An arginine, the first of two side by side on a helix, marks the site where a nanobody meets its target, a bacterial carboxymuconolactone decarboxylase-like domain-containing protein. All structures and binding effects described here are computed, and none is measured.

Target: MKKKSGLPFSYNRFQEEFPEIEKQYDQLARKCHASGPLNEKTRRLIKLGMAIGSNSEGAIKSHTRRALALGITPKEIRHAVLLGLTTIGFPKMVAALNWAHEALEEGPIKHQRGD

Starting nanobody: QVQLVESGGGLVQAGGSLRLSCAVSGRTFSTYIVGWFRQAPGKEREFVAGIAVKGGSTYVADSAKGRFTISRDNAKNSVYLQMDSLKPEDTALYYCAAVKYDLRDDSDDGSDGYYWGQGTQVTVSS

This is the structural model for those sequences.
């Protein structure tokens, strides 16, 4: 239950404050995905690798979730993180691994918090 | 915000068929990737099939290739998993899950995790 969601929803705030810029940003991202021959699984692993390299918690979690929904396996995701060891170093690689692992352990429900 | 409800599970003989449904409520159903996962007792959860937003591309795990087909019906906000030629090893609790496709390319808070259904049991008897 603790969830800490102490971090702000920065993408939602971006969208609320700059809706026309967000719209163009989304269109550019879609075009980047569509403008070459790589298939979607390959692109998702590359985007995950870029997120690992930038060491961004949110991006690593988001790209891990999207990869899983398209059939990329937990072993492939952990391997992508491990490849960062010789590029971003051990402390940053372990941080990325912990964030990817948090996303890998998300599961069906918590019985509502309701509460 | 997004809720998923699975249905269509049940008991079926080997060689039979079932069709699972995942009804997705909430805004902009068409912008979600929807995947089916399953978990048998004592095993890790595994991907079964997924369907992307644009172009309707589908992905099916090797263990189900040629036997299972995933499809979506945007008018009914639903995703279907047609399971044919069922085998006892397909016995599992089947879940659907949704994740937003392109609007979360960069997120730094993780609060936008998967939306998961409660699961529907599929049991294939020999």
């Amino acid at each position: 239950m603790k969830k800490k969601s102490g971090l702000p929803f920065s993408y939602n705030r971006f969208q609320e404050e700059f809706p026309e810029i967000e719209k163009q940003y989304d269109q550019l991202a879609r075009k980047c995905h569509a403008s070459g021959p790589l298939n979607e699984k390959t692109r998702r692993l590359i985007k995950l690798g870029m997120a690992i390299g930038s060491n961004s918690e949110g991006a690593i979690k988001s790209h891990t979730r999207r990869a899983l929904a398209l059939g990329i396996t937990p072993k492939e995701i952990r391997h992508a993180v491990l490849l960062g060891l010789t590029t971003i170093g051990f402390p940053k690689m372990v941080a990325a691994l912990n964030w990817a692992h948090e996303a890998l352990e998300e599961g069906p429900i918590k019985h509502q918090r309701g509460d | 915000q997004v809720q998923l409800v699975e249905s269509g599970g049940g008991l079926v003989q080997a060689g039979g068929s079932l069709r699972l449904s995942c009804a997705v409520s909430g805004r902009t159903f068409s912008t979600y990737i929807v995947g089916w996962f399953r978990q048998a007792p004592g095993k890790e959860r595994e991907f079964v099939a997924g369907i992307a937003v644009k172009g309707g591309s589908t992905y099916v795990a090797d263990s189900a290739k040629g036997r299972f087909t995933i499809s979506r019906d945007n008018a009914k906000n639903s995703v279907y998993l047609q399971m044919d030629s069922l085998k006892p090893e397909d016995t599992a609790l089947y879940y659907c899950a949704a994740v937003k496709y392109d609007l979360r390319d960069d997120s730094d808070d993780g609060s936008d995790g998967y939306y998961w259904g409660q699961g529907t049991q599929v049991t294939v008897s020999s």

Numbering runs sequentially along each chain rather than by an antibody scheme. At the start, the nanobody's CDR3 loop covers that arginine, Arg65, and its neighbour Arg66, while CDR1, CDR2 and framework residues meet the target's Leu68 to Gly71. Each variant makes one swap in the nanobody and is compared with the parent, the best design so far.

## Variant 1: position 99

Swapping Val99 to Arg in CDR3 is predicted to weaken binding. Valine rests against the target's Arg65 and Arg66, whereas the variant yields no reliable pose from which to read contacts. A long, positive side chain probably suits this spot poorly in both size and charge. The starting design remains the parent.

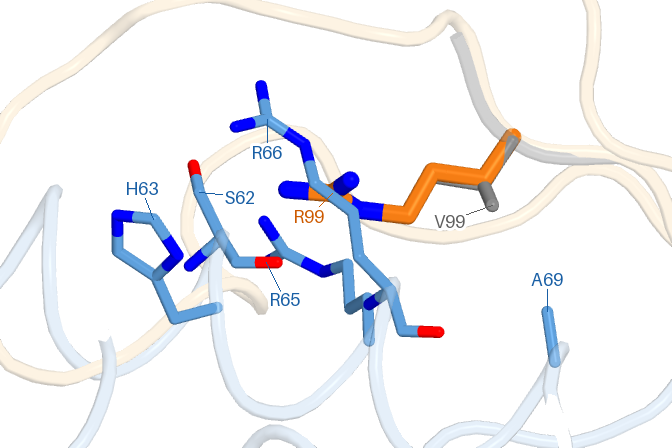
Val99 to Arg, laid onto the parent's pose near target Arg65 and Arg66, with the old side chain gray, the new one orange and target residues blue. Dashes in these pictures mark polar contacts in a single prediction; the text goes by what most predictions agree on, which may be fewer bonds.

## Variant 2: position 114

With Tyr114 to Leu in CDR3, the modelled interface improves. Tyrosine hydrogen-bonds to the target backbone at Arg65 and Ala69 and lies against Arg65 and Leu68. Leucine keeps only the Arg65 contact, while the nanobody's Asp106 gains one with target Tyr11. The smaller side chain may let the loop settle better, though the contacts alone do not explain the gain. Leu114 is carried forward.

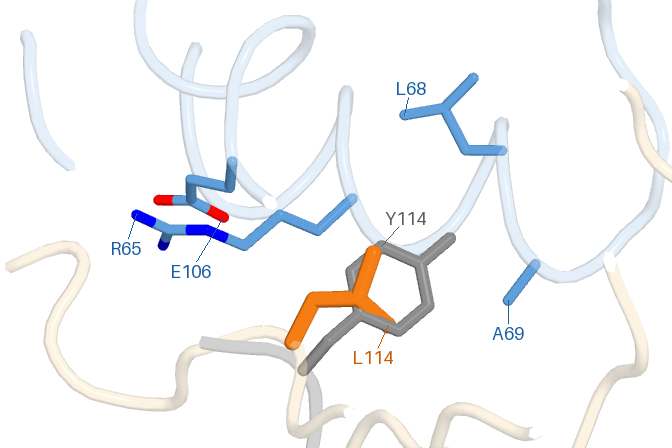
Tyr114 to Leu, with target Arg65, Leu68, Ala69 and Glu106.

## Variant 3: position 54

Lys54 to Leu in CDR2 leaves predicted binding about the same. Lysine sits near the like charge of target Arg30, while leucine nestles against Arg30 and His33. Nanobody Ile33 and Phe37 also gain contacts, but losses elsewhere may offset this, including the salt bridge from nanobody Arg104 to target Glu22. The parent keeps Lys54.

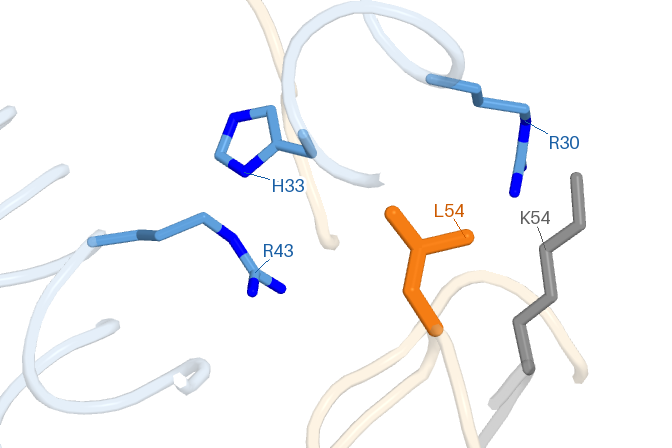
Lys54 to Leu, with the old binder laid onto the new pose, near target Arg30, His33 and Arg43.

## Variant 4: position 99

The modelled interface deteriorates on swapping Val99 to Leu. Leucine retains valine's contacts with target Arg65 and Arg66 and also reaches Ala69, so added contact is no guarantee of a better fit. Since both arginine and leucine fare worse, this position may have little room for anything longer than valine. Val99 stays.

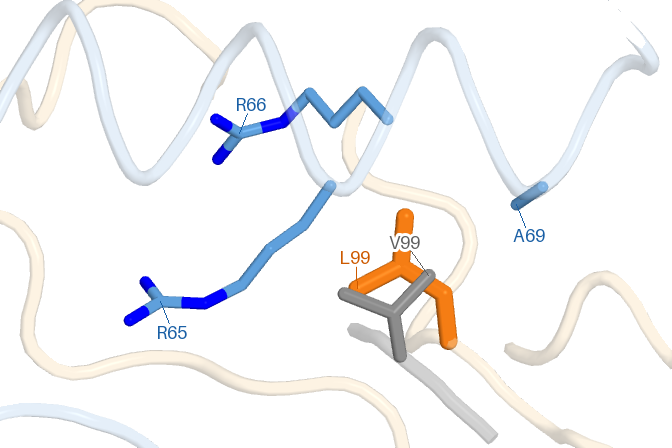
Val99 to Leu, with target Arg65, Arg66 and Ala69.

## Variant 5: position 101

Tyr101 to Asp in CDR3 is predicted to strengthen binding. Tyrosine leans on target Glu40 and hydrogen-bonds to it, whereas aspartate forms a salt bridge with target Arg44. That pairing appears to outweigh both the nearby like charge of Glu40 and a lost backbone hydrogen bond from nanobody Asp102 to Arg44. Nanobody Ile33 also gains contact with target Arg66. Asp101 joins Leu114 in the parent.

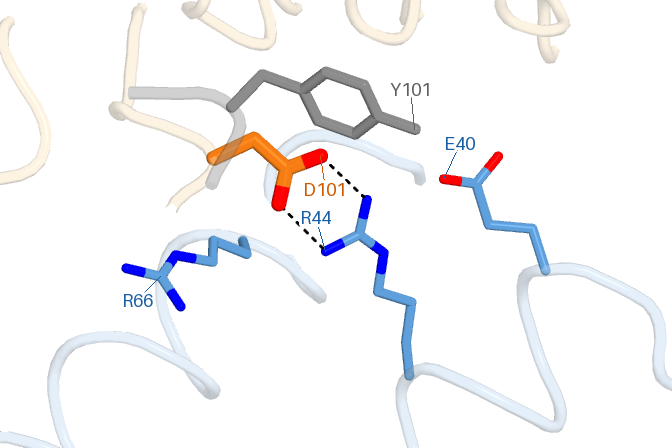
Tyr101 to Asp, with target Glu40, Arg44 and Arg66.

## Variant 6: position 100

After Lys100 to Gln in CDR3, the modelled interface is essentially unchanged. Both residues hydrogen-bond to target Arg66 through their backbone, which may explain why the side chain matters little. Glutamine adds contacts with target Gly6 and Leu7, and nanobody Ser107 and Asp108 gain others, without net benefit. Lys100 is retained.

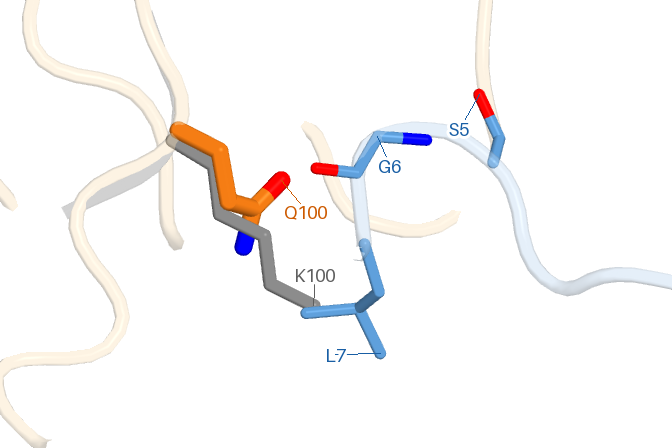
Lys100 to Gln, with target Ser5, Gly6 and Leu7.

## Variant 7: position 52

Swapping Ala52 to Ile in CDR2 improves the modelled interface. Alanine only grazes target Glu40 and Leu70, while isoleucine sits firmly against both. The larger nonpolar side chain probably fills spare room between Leu70 and the carbon stem of Glu40. Nanobody Phe47, Lys54 and Asp109 also gain contacts, with target Ala69, Arg30 and Pro8 respectively. The parent now carries Ile52, Asp101 and Leu114.

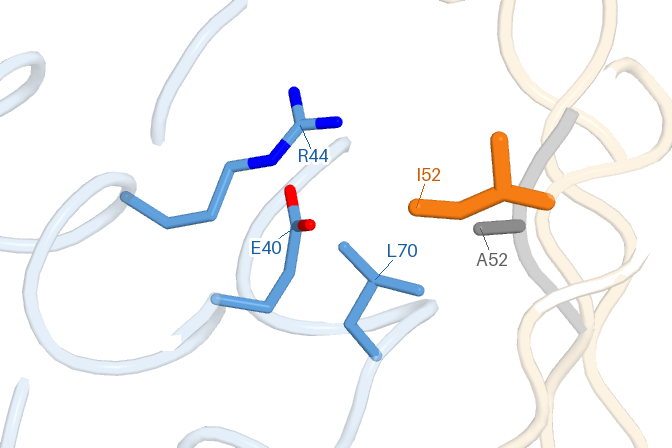
Ala52 to Ile, with target Glu40, Arg44 and Leu70.

## Variant 8: position 35

Gly35 to Ser in CDR1 has little effect on predicted binding. Glycine scarcely reaches target Ala69, whereas serine touches it and hydrogen-bonds to its backbone. The gain may be cancelled elsewhere, as nanobody Asp109 leaves target Pro8 and Leu114 loses its backbone hydrogen bond to target Glu106. Gly35 stays.

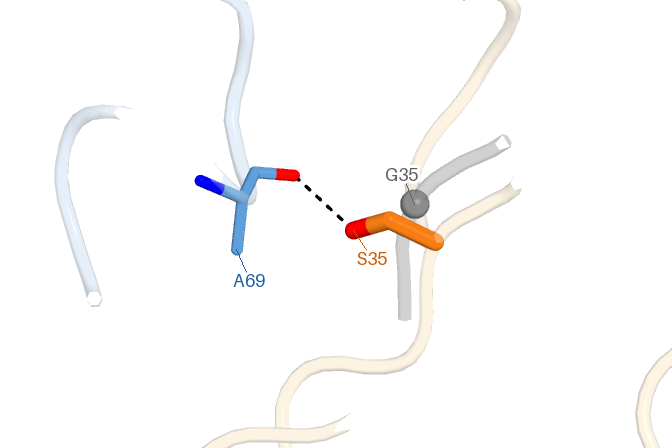
Gly35 to Ser, with target Ala69.

## Variant 9: position 101

Asp101 to Tyr, which restores the starting residue, is predicted to weaken binding. Tyrosine recovers its hydrogen bond and contact with target Glu40, but the salt bridge to Arg44 goes, as does the hydrogen bond from nanobody Asp105 to target His63. The preference for aspartate thus holds with Ile52 present, supporting the inference that pairing with Arg44 matters. The parent keeps Asp101.

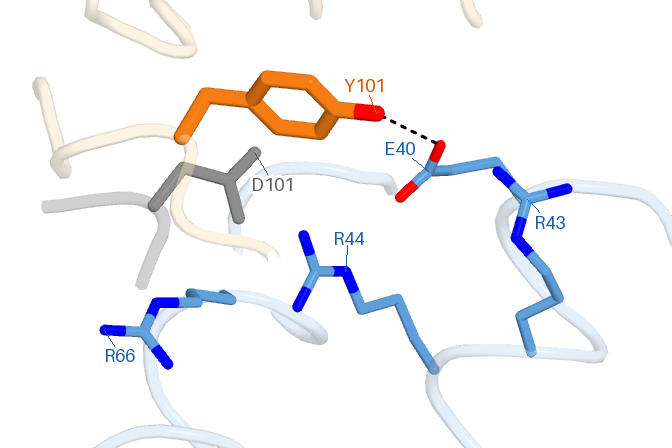
Asp101 to Tyr, with target Glu40, Arg43, Arg44 and Arg66.

## Variant 10: position 107

The modelled interface holds steady with Ser107 to Ile in CDR3. Both side chains lie against target Tyr11, and extra nonpolar bulk finds no new partner. Nanobody Asp108 loses its hydrogen bond to target Ser62, and Asp109 its contact with Pro8, at no evident net cost. The swap is not kept.

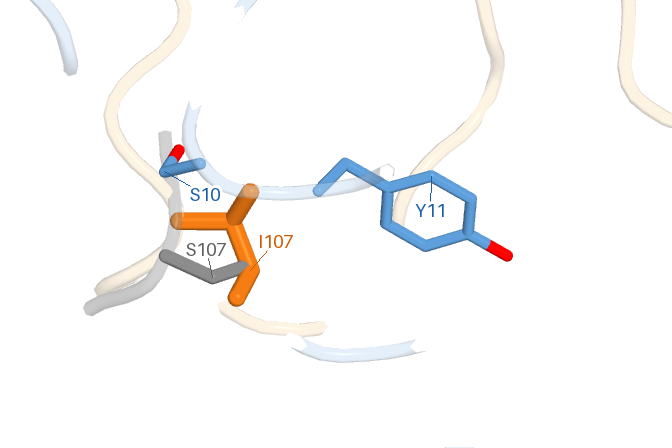
Ser107 to Ile, with target Ser10 and Tyr11.

## Variant 11: position 102

With Asp102 to Pro in CDR3, the modelled interface deteriorates. A backbone hydrogen bond to target Arg66 gives way to simple contact with that residue. Nanobody Arg104 also loses packing against target Asp26, and Leu114 its backbone bond to target Glu106. Proline restricts the backbone and may distort the loop, and it also removes a negative charge near Arg66. Asp102 remains.

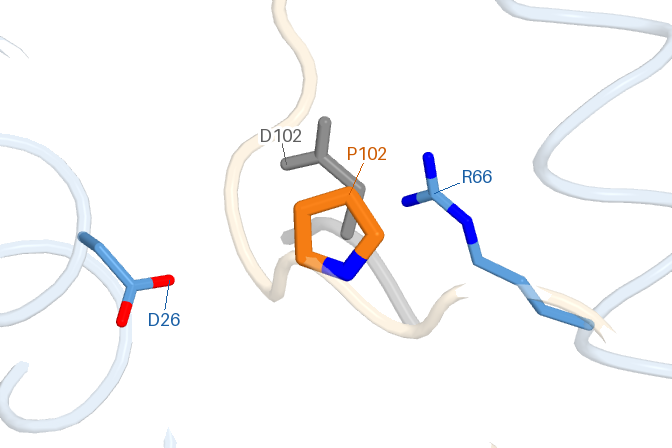
Asp102 to Pro, with target Asp26 and Arg66.

## Variant 12: position 34

Val34 to Met in CDR1 makes no clear difference to predicted binding. Either residue only brushes target Ala69, consistent with a side chain that contributes little directly. Nanobody Arg104, Asp105 and Asp106 lose polar links to target Asp26, His63 and Tyr25, and the contacts do not explain why this costs so little. The parent keeps Val34.

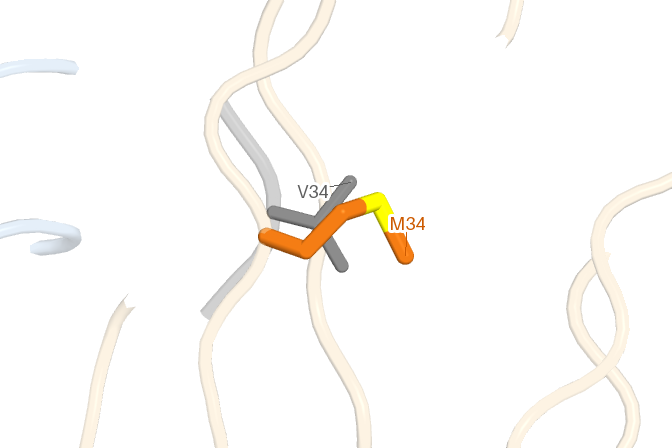
Val34 to Met, with no target residue close enough to be drawn.

## Variant 13: position 54

Predicted binding stays level after Lys54 to Glu. Lysine now rests against target Arg30, whereas glutamate hardly reaches it and forms no salt bridge despite its opposite charge. With leucine also neutral in an earlier parent, this position appears tolerant of varied chemistry. Lys54 stays.

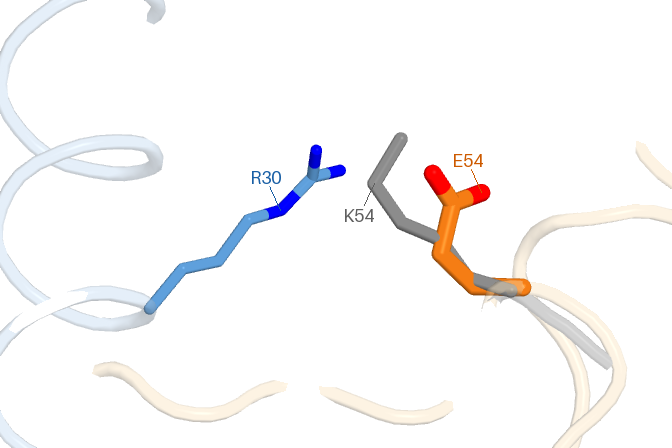
Lys54 to Glu, with target Arg30.

## Variant 14: position 112

Asp112 to Ser in CDR3 leaves the modelled interface neither better nor worse. Serine preserves the backbone hydrogen bond to target Arg65 and trades contact with Gly6 for a hydrogen bond to Arg66. The pose shifts, and nanobody Asp106 and Ser107 lose their hold on target Tyr25 and Tyr11, which may offset the new bond. Asp112 is retained.

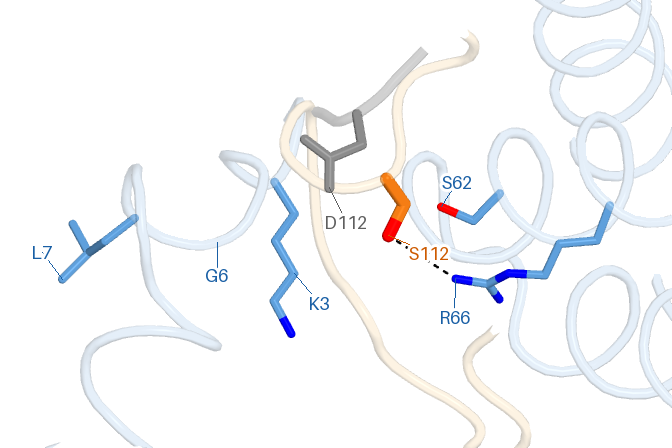
Asp112 to Ser, with target Lys3, Gly6, Leu7, Ser62 and Arg66.

## Variant 15: position 107

Swapping Ser107 to Gln has no appreciable effect on predicted binding. Glutamine touches target Tyr11 as serine does, and nanobody Asp108 and Asp109 lose the same contacts as with isoleucine. Tyr11 seems to accept small, nonpolar and longer polar neighbours alike. The parent is unchanged.

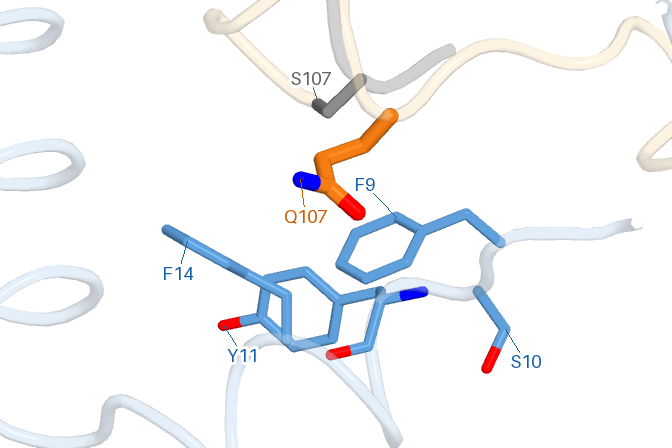
Ser107 to Gln, with target Phe9, Ser10, Tyr11 and Phe14.

## What the target favors

The best design is variant 7, which combines Ala52 to Ile, Tyr101 to Asp and Tyr114 to Leu. Its interface is predicted with confidence and is far better in the model than that of the start.

Final nanobody: QVQLVESGGGLVQAGGSLRLSCAVSGRTFSTYIVGWFRQAPGKEREFVAGIIVKGGSTYVADSAKGRFTISRDNAKNSVYLQMDSLKPEDTALYYCAAVKDDLRDDSDDGSDGLYWGQGTQVTVSS

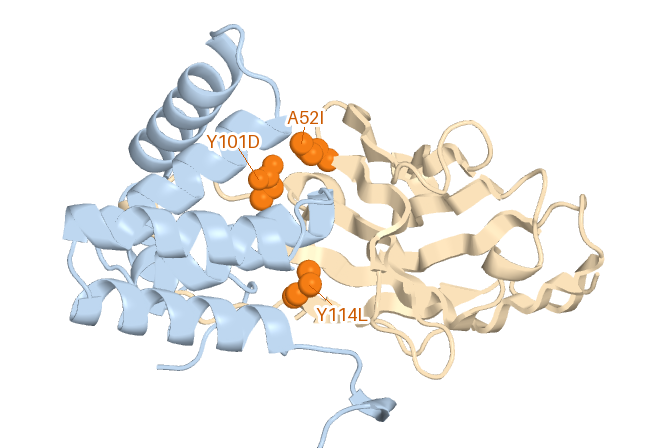
The final complex, with the target pale blue, the nanobody pale orange and the side chains that differ from the start as orange spheres.

The predictions favor a CDR3 that wraps the target's Arg65 and Arg66, with compact valine at nanobody position 99, leucine rather than tyrosine at 114, and backbone hydrogen bonds from positions 100, 102, 110 and 112. Nanobody aspartates at 101, 105 and 108 pair with target Arg44, Lys47 and Arg66, while Arg104 pairs with target Glu22 and Asp26. Of these pairings, only the one at 101 is tested directly.

Around target Ala69 and Leu70, the model favors nonpolar cover, with isoleucine at nanobody position 52 joining Ile33, Phe37, Phe47 and Tyr59. Nanobody positions 34, 35, 54, 100, 107 and 112 tolerate the swaps tried but gain nothing from them. The predictions argue against longer side chains at 99, tyrosine at 101 and proline at 102.